The target is a DUF86 domain-containing protein with the sequence: MKKERTCKMFIEDIIVSINKIEEYIKDFSYEKFNSNEMVVDAVIRNFEIIGEAVNNIPKEIHDKDNNIPWKEMKGLRNMVLHEYFGIDKSIIWEIANKDLAEVKPKIKLLLKSLK

The starting antibody Fv, numbered sequentially along each chain, is: VH: QVQLQQSGADLVRPGASVKLSCTASGFTFIKSGVHWVKQRPEQGLEWIGRILPMLEWPKYAPKFQDKATLTADTSSNTAYLQLSSLTSEDTAVYYCGRLAPDSSWGQGTTLTVSS VL: DIVMTQSQKLMSTSVGDRVSITCKASQIVENWVAWYQQKPGQSPKPLIYLASNRHTGVPDRFTGSGSGTDFTLTINNVQSDDLADYFCLQDFGKLYTFGAGTKLELK

Backbone model:
């Protein structure tokens, strides 16, 4: 089994989880997001999935693209595990609505570059 | 109440670098993003960027992408703004803070870049 | 970049008056607008967040309104202590941007 196929699967998992987050918050205001604990929890779950997927991608792939915030994305798992109760929902919203939207096209370009 | 204590005024030469600090008390930074804002004399406020301290995830305004470096040390509740290749245009008051929805600002640090 | 325009750079008023300070976004920002007050030699102080919510300790005479692109900070019964610069901020977009400010002074 080639490591490239396994790596490709984890990169695809990142994209799938970003797409799920976008769907969950589609047409939400922050006020609606902040008051909907079920959606907040679904977003946090997908942060965990993204962080775990990044953790399973080989370092040499991370080194191929310095424009992707790999360390930060890996930390999404740790943030949830370390006490997400202490993190303002406005920060969860900013990551979900802004930061991951900036990352998604970069991840898609990386996926295209792998055969 | 969150209080933000910034480092004292600094006088530096053109071409040098400086590292400004911002320390929270009575509350940990881990819950919030830390923003940095520049204000030149008799001018408006310019957003430099913000860092998510737990993730060490910075974001910069394009104008400051090559000028500023944001870091944080969660063990000391301190955020840092490093400014490089200083010129007279960098003479300003620099504020750290939390922005909306739960806003608080430090007292500001006056930086003077003297020719 | 989303530009926040405060078309009134300077406003003169009297104690007891009602003043409206406007801010227009170049794109829809929903209700992601905050207002700040800054007095000479001081750091900015928060007044309003999410367009219309007063920050803790802000007097009732300060009200915020608007959504989308057009936002207003209204000061009823202006006091001498309200002489300051007033800035709007949007934090809807990828980048945060401030208006250029409106200075309020007494006649």
């Amino acid at each position: 089994m080639k490591k490239e196929r396994t790596c490709k699967m984890f990169i695809e998992d990142i994209i799938v989880s970003i797409n799920k987050i976008e769907e969950y918050i589609k047409d939400f205001s922050y006020e609606k997001f902040n008051s909907n604990e079920m959606v907040v929890d679904a977003v946090i779950r997908n942060f965990e999935i993204i962080g775990e997927a990044v953790n399973n991608i080989p370092k040499e792939i991370h080194d191929k693209d310095n424009n992707i915030p790999w360390k930060e994305m890996k930390g999404l798992r740790n943030m949830v595990l370390h006490e997400y109760f202490g993190i303002d929902k406005s920060i969860i919203w900013e990551i979900a609505n802004k930061d991951l939207a900036e990352v998604k096209p970069k991840i898609k370009l990386l996926l295209k570059s792998l055969k | 109440q969150v209080q933000l204590q910034q480092s004292g005024a600094d006088l530096v030469r053109p071409g040098a670098s400086v590292k400004l600090s911002c320390t929270a008390s009575g509350f940990t930074f881990i819950k919030s993003g830390v923003h940095w804002v520049k204000q030149r004399p008799e001018q408006g406020l310019e957003w430099i960027g913000r860092i998510l301290p737990m993730l060490e995830w910075p974001k910069y305004a394009p104008k400051f992408q090559d000028k500023a470096t944001l870091t944080a040390d969660t063990s000391s509740n301190t955020a840092y703004l490093q400014l490089s290749s200083l010129t007279s245009e960098d003479t300003a008051v620099y504020y750290c803070g939390r922005l909306a929805p739960d806003s608080s600002w430090g007292q500001g640090t006056t930086l003077t870049v003297s020719s | 970049d989303i530009v926040m325009t405060q078309s009134q750079k300077l406003m003169s008023t009297s104690v007891g008056d009602r003043v409206s300070i406007t801010c227009k976004a170049s794109q829809i920002v929903e209700n992601w607008v905050a207002w700040y007050q800054q007095k000479p030699g001081q750091s900015p102080k928060p007044l309003i967040y999410l367009a219309s919510n007063r920050h803790t300790g802000v007097p009732d005479r300060f009200t915020g309104s608007g959504s989308g692109t057009d936002f207003t900070l209204t000061i009823n019964n202006v006091q001498s202590d309200d002489l300051a610069d007033y800035f709007c901020l949007q934090d809807f977009g990828k980048l945060y941007t401030f208006g250029a400010g409106t200075k309020l002074e007494l006649k």

All structures and outcomes below are computed predictions of the interface, and none is a laboratory measurement.

## Variant 1: light 93

Light Gly93→Asp, in CDR-L3, sharply reduces predicted binding relative to the starting design, the initial reference. The glycine backbone hydrogen-bonds to target Lys98, whereas the variant cannot be placed on the target with confidence. The loop may need a backbone shape that glycine adopts more easily than other residues. The mutation is dropped.

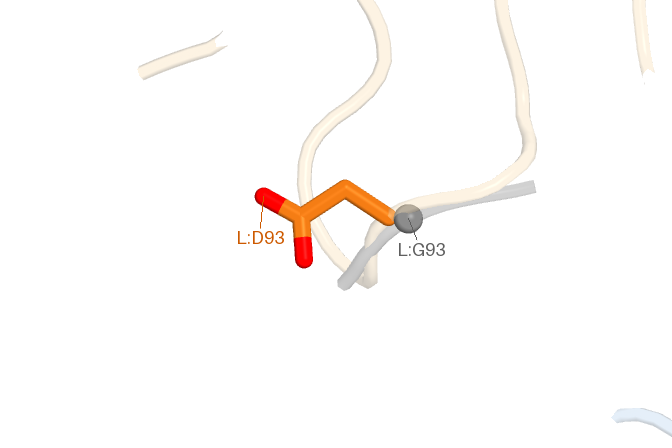
Light Gly93→Asp is shown with the old side chain gray and the new one orange; target residues, blue in the close-ups, are too distant to be drawn here. These views use one predicted model apiece and draw its polar contacts as dashes; the description keeps to bonds found in a majority of the models.

## Variant 2: light 94

With light Lys94→Gln, also in CDR-L3, predicted binding is improved. The lysine lies against target Glu102, while the glutamine rests on target Lys98 and hydrogen-bonds to its backbone. Heavy Trp57 also gains contact with target Met73. A neutral amide probably suits the neighborhood of Lys98 better than another positive charge. This variant becomes the reference.

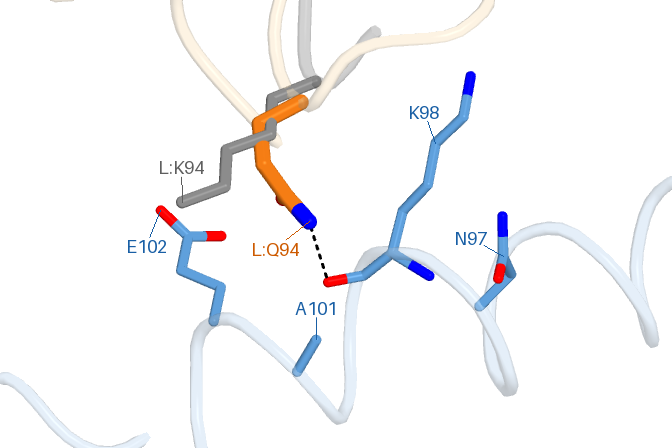
Light Lys94→Gln is shown with target Asn97, Lys98, Ala101 and Glu102.

## Variant 3: heavy 33

Heavy Gly33→Asp, in CDR-H1, causes a large reduction in predicted binding. The glycine only grazes target Ile91, and the aspartate variant has no reliable modelled arrangement. A carboxylate here would sit near hydrophobic Ile91 and acidic Glu94 of the target, plausibly a poor match for both. The reference stands.

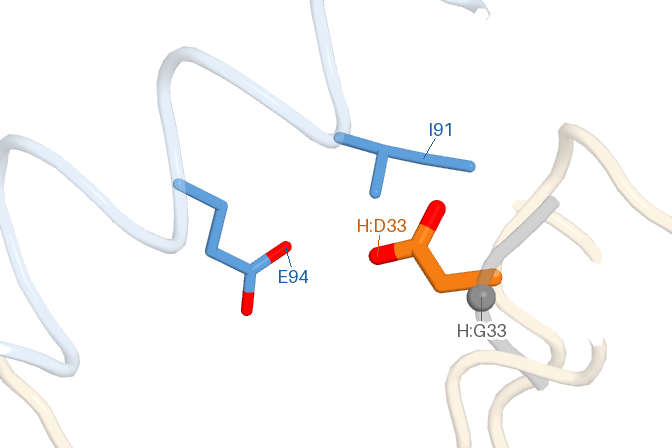
Heavy Gly33→Asp is shown with target Ile91 and Glu94.

## Variant 4: heavy 54 and 55, light 92

Combining heavy Met54→Tyr, heavy Leu55→Gly and light Phe92→Glu greatly reduces predicted binding. In the reference, the CDR-H2 residues Met54 and Leu55 lie against target His82 and Gly75, respectively, and Phe92 in CDR-L3 brushes target Lys98. The variant yields no dependable complex. Removing the leucine side chain could cost hydrophobic packing, but the mutations cannot be judged separately, and none is kept.

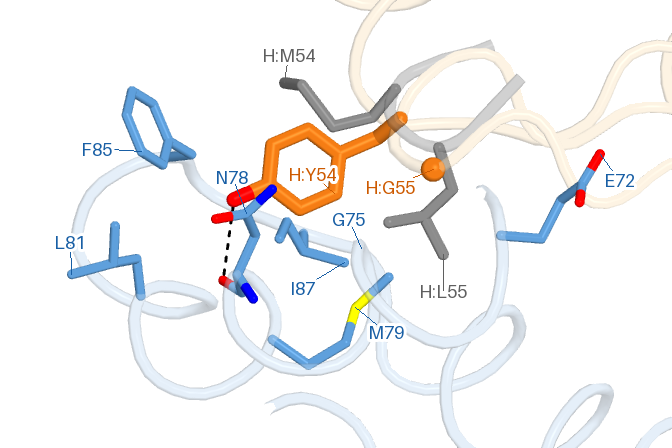
Heavy Met54→Tyr and Leu55→Gly are shown with target residues including Gly75, Asn78, Met79 and Ile87.

## Variant 5: heavy 31, light 93

Heavy Lys31→Ser together with light Gly93→Lys leaves predicted binding much reduced. Lys31, in CDR-H1, normally contacts target Gly86 and Ile87, and Gly93 makes its backbone bond to target Lys98. The variant's position on the target is uncertain. Poor results with both charges at light 93 fit a need for glycine, although the serine may contribute here. Both mutations are discarded.

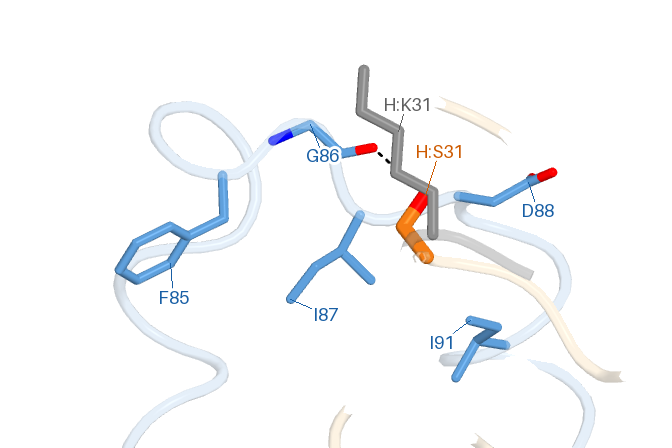
Heavy Lys31→Ser is shown with target Phe85, Gly86, Ile87, Asp88 and Ile91.

## Variant 6: heavy 52, light 92

For heavy Leu52→Lys with light Phe92→Leu, predicted binding is strongly reduced. Leu52, in CDR-H2, sits against target Ile91 and Ile95, whereas Phe92 is marginal to the interface. No trustworthy complex emerges. Burying a charge against these isoleucines is the likelier cause, though it is not tested alone. The reference is retained.

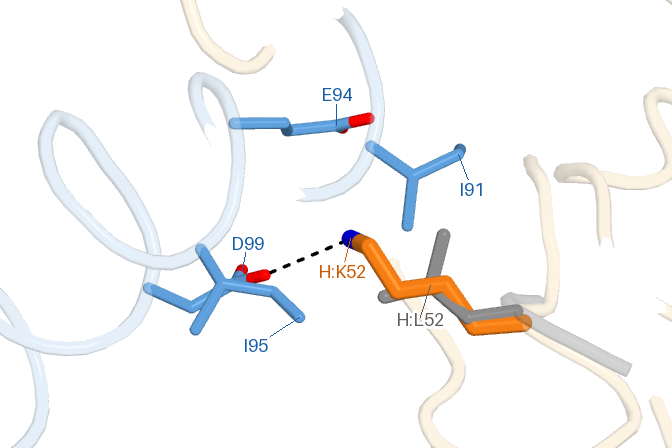
Heavy Leu52→Lys is shown with target Ile91, Glu94, Ile95 and Asp99.

## Variant 7: light 92

Light Phe92→Tyr leaves predicted binding essentially unchanged. Either ring makes only glancing contact with target Lys98, so the added hydroxyl appears to gain nothing. Heavy Lys31 loses contact with target Ile87 at no evident cost. The tyrosine is not adopted.

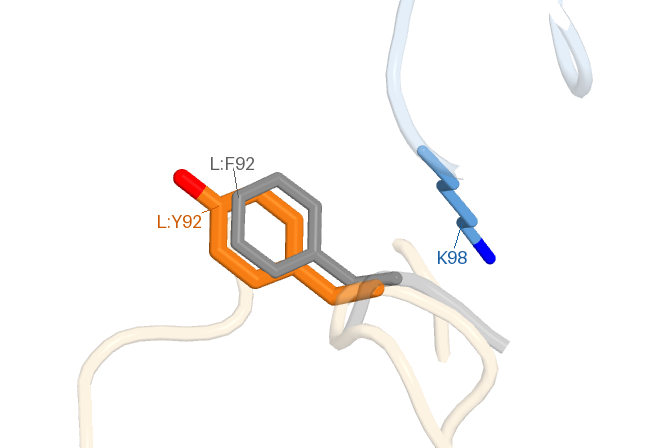
Light Phe92→Tyr is shown with target Lys98.

## Variant 8: heavy 54, light 92

Pairing heavy Met54→Ile with light Phe92→Ala improves predicted binding. Where the methionine meets target His82, the isoleucine fits against Met79, Glu83 and Ile87. Ala92 only skims target Asn97 and Lys98. Heavy Arg50 gains packing against target Glu94, while contacts are lost between heavy Lys31 and Ile87, heavy Lys59 and Asp99, and light Gln94 and the Lys98 backbone.

A branched hydrophobic side chain may fit this largely nonpolar patch better, but the alanine could share the credit. Both mutations enter the reference.

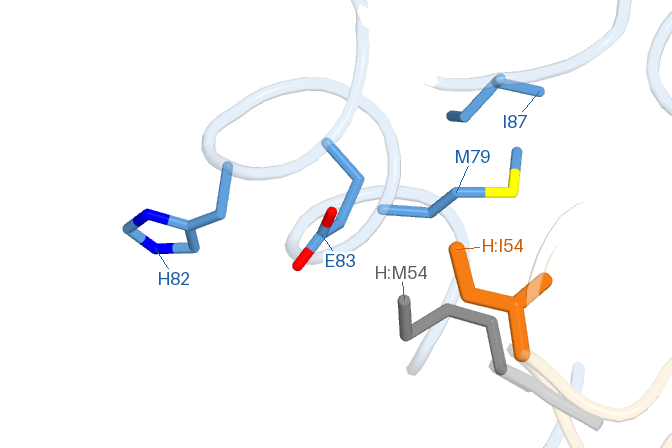
Heavy Met54→Ile is shown with target Met79, His82, Glu83 and Ile87.

## Variant 9: heavy 57, light 50

Heavy Trp57→Arg with light Leu50→Arg reduces predicted binding severely. Trp57, in CDR-H2, spreads across target Pro69, Glu72, Met73, Leu76, Ile95 and Asp99, and Leu50, in CDR-L2, rests on target Glu31. The variant has no credible modelled placement. Despite the nearby acids, arginine probably cannot replace the broad nonpolar face of tryptophan, although either mutation could be responsible. Neither is carried forward.

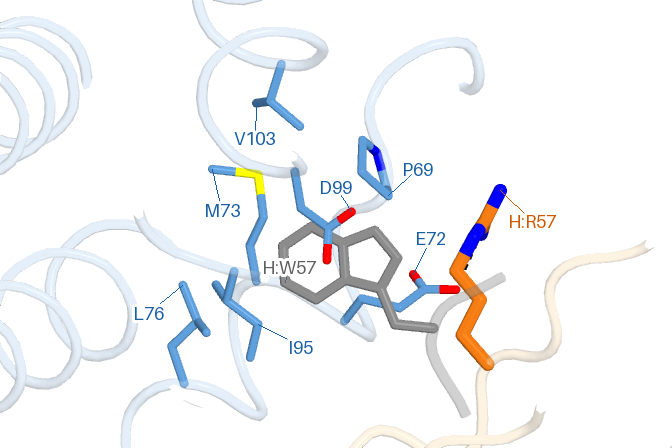
Heavy Trp57→Arg is shown with target residues including Pro69, Glu72, Met73, Leu76 and Ile95.

## Variant 10: heavy 31 and 55

When heavy Lys31→Ser accompanies heavy Leu55→Val, predicted binding is again greatly reduced. Ser31 trades the lysine's contact with target Gly86 for a backbone-to-backbone hydrogen bond with Asp88. Val55 keeps target Gly75 and Leu76 but falls short of Met79. Heavy Trp57 exchanges target Ile95 for Val103, heavy Arg50 loses its packing against Glu94, and heavy Lys59 recovers its salt bridge with Asp99.

The shorter side chains may loosen the fit, though their separate effects are unknown. The reference stays in place.

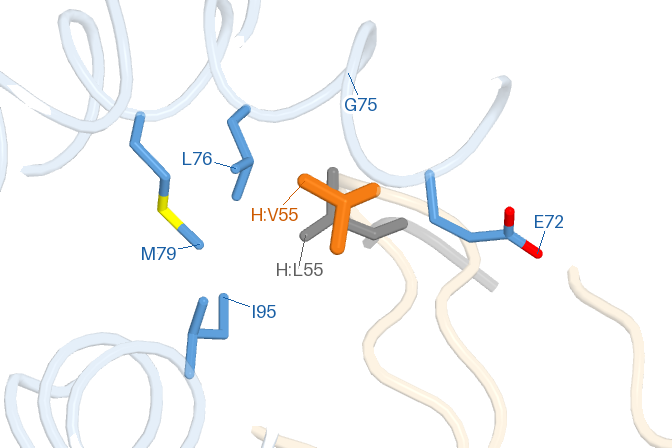
Heavy Leu55→Val is shown with target Glu72, Gly75, Leu76, Met79 and Ile95.

## Variant 11: light 91

Predicted binding is improved by light Asp91→Thr, in CDR-L3. Both residues hydrogen-bond to target Lys98 through their backbone, so the acidic side chain is not needed for that bond. Elsewhere, heavy Lys31 bonds to the backbone of target Asp88, light Gln94 bonds to that of Lys98, and heavy Lys59 pairs with Asp99. Heavy Arg50, Ile54 and Trp57 lose packing against target Glu94, Met79 and Met73, respectively.

These mixed changes do not clearly explain the gain. The threonine variant is the new reference.

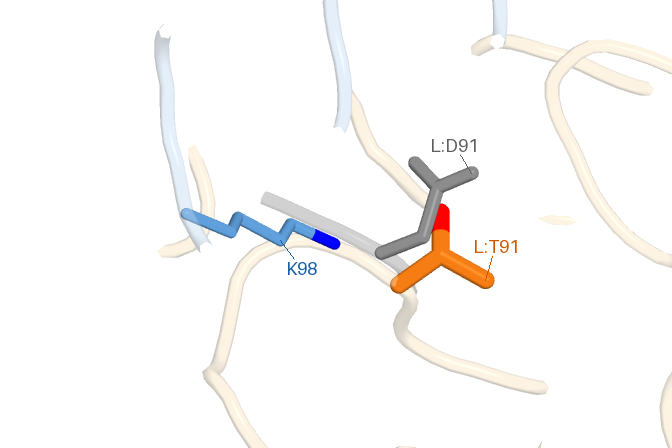
Light Asp91→Thr is shown with target Lys98.

## Variant 12: heavy 30 and 33, light 31

The combination of heavy Ile30→Arg, heavy Gly33→Ile and light Asn31→Thr improves predicted binding. In CDR-H1, the old residues only graze target Ile91. Arg30 now forms a salt bridge with Glu83 in a target loop, and Ile33 nestles against Ile91 and Glu94 on a helix. In CDR-L1, Thr31 gives up the asparagine's faint contact with target Glu31.

Heavy Lys31 shifts its hydrogen bond from target Asp88 to the Gly86 backbone, and heavy Arg50 and Ile54 regain their packing. The links from heavy Lys59 to Asp99 and from light Gln94 to the Lys98 backbone lapse. The new charge pair and hydrophobic filling plausibly explain the gain, and the contrast with Asp33 suggests that heavy 33 has room for a nonpolar side chain. No mutation is isolated, and all are carried forward.

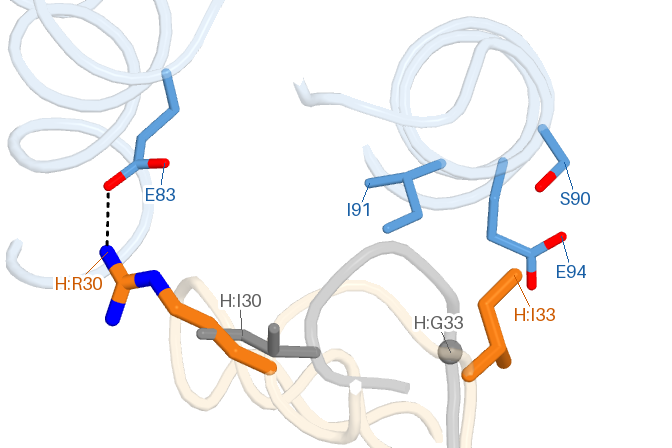
Heavy Gly33→Ile and Ile30→Arg are shown with target Glu83, Ser90, Ile91 and Glu94.

## Variant 13: light 50 and 94

With light Leu50→Asn and light Gln94→Gly, predicted binding is reduced. Leu50 has no consistent partner in this reference, and the asparagine only brushes target Glu31. Gln94 lies against target Lys98 and here hydrogen-bonds to the Asn97 backbone, whereas glycine retains just a trace of the Lys98 contact. Heavy Trp57 also loses target Met73. Removing the glutamine is the more likely cause, and neither mutation is kept.

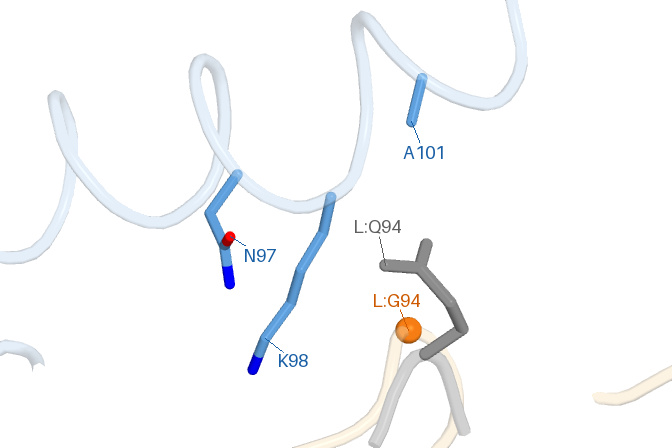
Light Gln94→Gly is shown with target Asn97, Lys98 and Ala101.

## Variant 14: heavy 56

Heavy Glu56→Gly, in CDR-H2, leaves predicted binding about the same. The salt bridge with target Lys71 disappears, and the glycine only just reaches target Glu72. The bridge therefore seems dispensable, perhaps because water competes for these charges. The reference keeps Glu56.

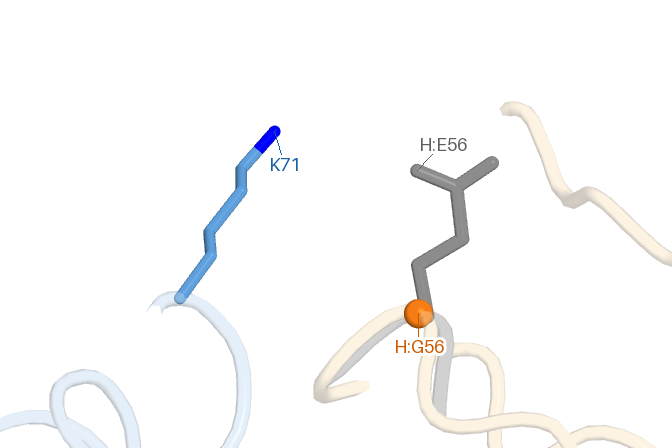
Heavy Glu56→Gly is shown with target Lys71.

## Variant 15: heavy 55

Heavy Leu55→Phe reduces predicted binding. The leucine contacts target Gly75 and Met79, and the ring extends this to Leu76, His82, Ile87, Ile91 and Ile95. However, neighboring heavy Ile54 loses target Met79. The larger group may crowd the site, so a wider footprint need not mean a better fit. Leucine is retained.

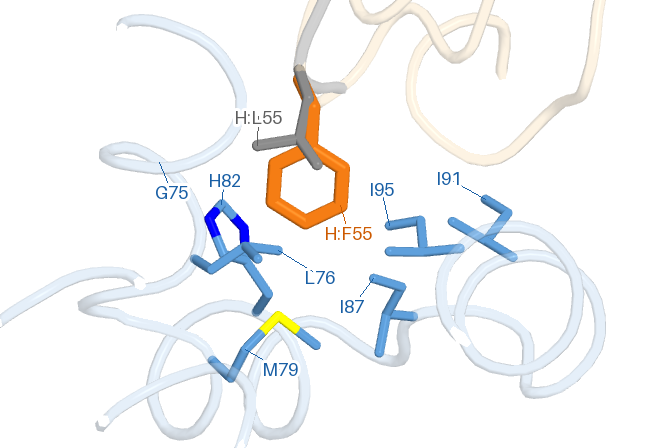
Heavy Leu55→Phe is shown with target residues including Gly75, Leu76, Met79, Ile87 and Ile95.

## Variant 16: heavy 32 and 55

Predicted binding is reduced when heavy Ser32→Gln is combined with heavy Leu55→Ile. In CDR-H1, the serine skims target Ile91, and the glutamine adds only a light touch on Asp88. Ile55 meets target Gly75 and Met79 just as leucine does. Heavy Trp57 loses target Met73, and light Gln94 moves its hydrogen bond from the Asn97 backbone to that of Lys98.

The contacts offer little explanation, although a preference for leucine's shape would fit every substitution at heavy 55. Both mutations are set aside.

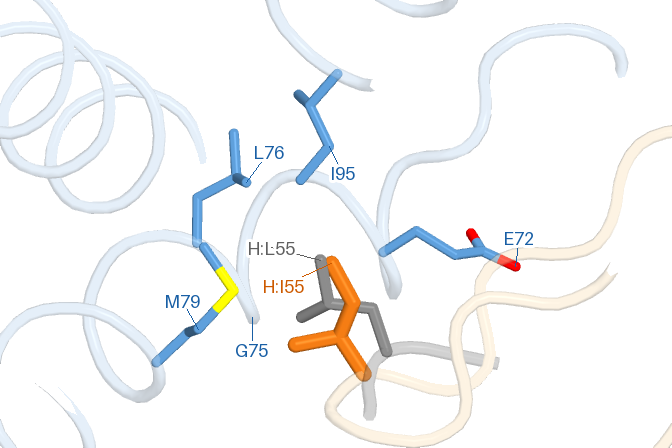
Heavy Leu55→Ile is shown with target Glu72, Gly75, Leu76, Met79 and Ile95.

## Variant 17: light 32 and 96

Light Trp32→Ala with light Tyr96→Asn improves predicted binding. In CDR-L1, the tryptophan's contact with target Tyr30 is lost, and the alanine finds no lasting partner. In CDR-L3, the tyrosine only grazes target Glu94 and Lys98, whereas the asparagine hydrogen-bonds to Lys98. A compact polar group may suit this lysine better, though removing the bulky tryptophan could also help. The pair joins the reference.

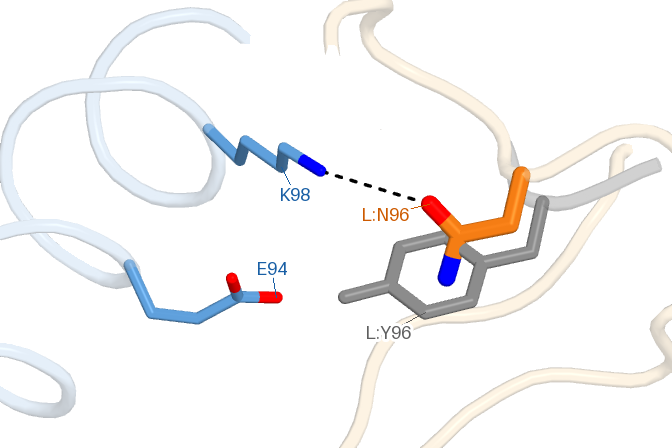
Light Tyr96→Asn is shown with target Glu94 and Lys98.

## Variant 18: heavy 52

After heavy Leu52→Ile, predicted binding is effectively unchanged. The leucine contacts target Ile95, the isoleucine reaches Ile91 as well, and heavy Leu55 gains target Leu76. This site appears to accept either aliphatic shape, and the reference keeps Leu52.

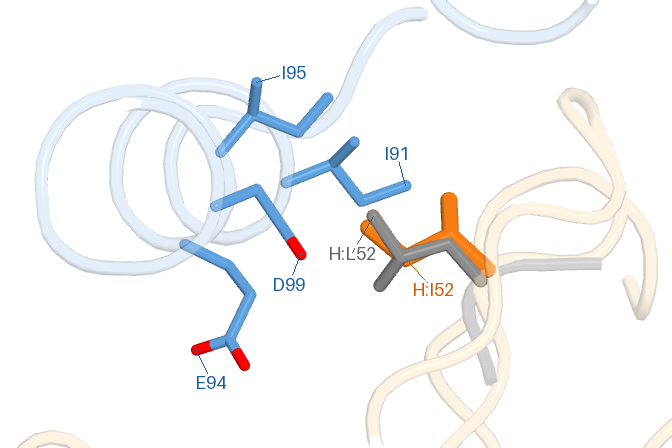
Heavy Leu52→Ile is shown with target Ile91, Glu94, Ile95 and Asp99.

## Final design

The best design is variant 17, with a confidently modelled interface and greatly improved predicted binding over the start. It carries heavy Ile30→Arg, Gly33→Ile and Met54→Ile, and light Asn31→Thr, Trp32→Ala, Asp91→Thr, Phe92→Ala, Lys94→Gln and Tyr96→Asn.

Its sequence is: VH: QVQLQQSGADLVRPGASVKLSCTASGFTFRKSIVHWVKQRPEQGLEWIGRILPILEWPKYAPKFQDKATLTADTSSNTAYLQLSSLTSEDTAVYYCGRLAPDSSWGQGTTLTVSS VL: DIVMTQSQKLMSTSVGDRVSITCKASQIVETAVAWYQQKPGQSPKPLIYLASNRHTGVPDRFTGSGSGTDFTLTINNVQSDDLADYFCLQTAGQLNTFGAGTKLELK

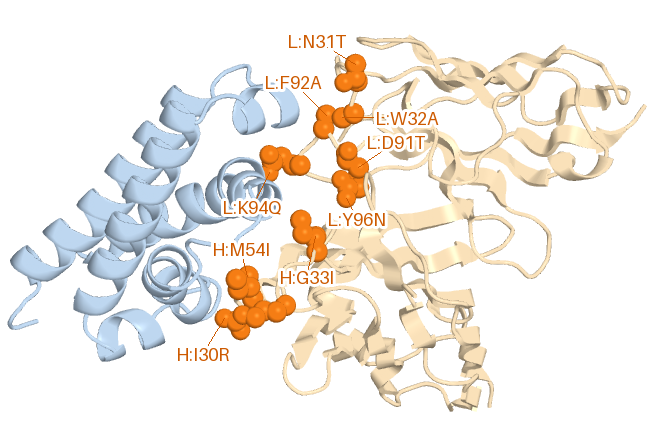
The final complex is shown with the target pale blue, the binder pale orange and the side chains that differ from the start as orange spheres.

## What the predictions favor

The predictions favor hydrophobic heavy-chain residues against the target helices bearing Leu76, Met79, Ile91 and Ile95. These are isoleucine at 33 and 54, leucine or isoleucine at 52, leucine at 55 and tryptophan at 57. Around them, basic residues meet target acids: heavy Arg30 pairs with Glu83, Arg50 with Glu94 and Asp99, and Lys59 with Glu102. Heavy Lys31 holds the target loop at Gly86.

On the light chain, the predictions favor neutral residues around target Asn97 and Lys98. Thr91 and Gly93 supply backbone hydrogen bonds, and Gln94 and Asn96 supply amide side chains. Aromatic rings at light 32, 92 and 96 appear unnecessary, as does the salt bridge from heavy Glu56.

The clearest changes to avoid, each predicted to reduce binding on its own, are aspartate at light 93 or heavy 33 and phenylalanine at heavy 55. Combined mutations also argue, less directly, against positive charges at heavy 52, heavy 57 or light 93, smaller or β-branched residues at heavy 55, and trimming heavy Lys31 or light Gln94.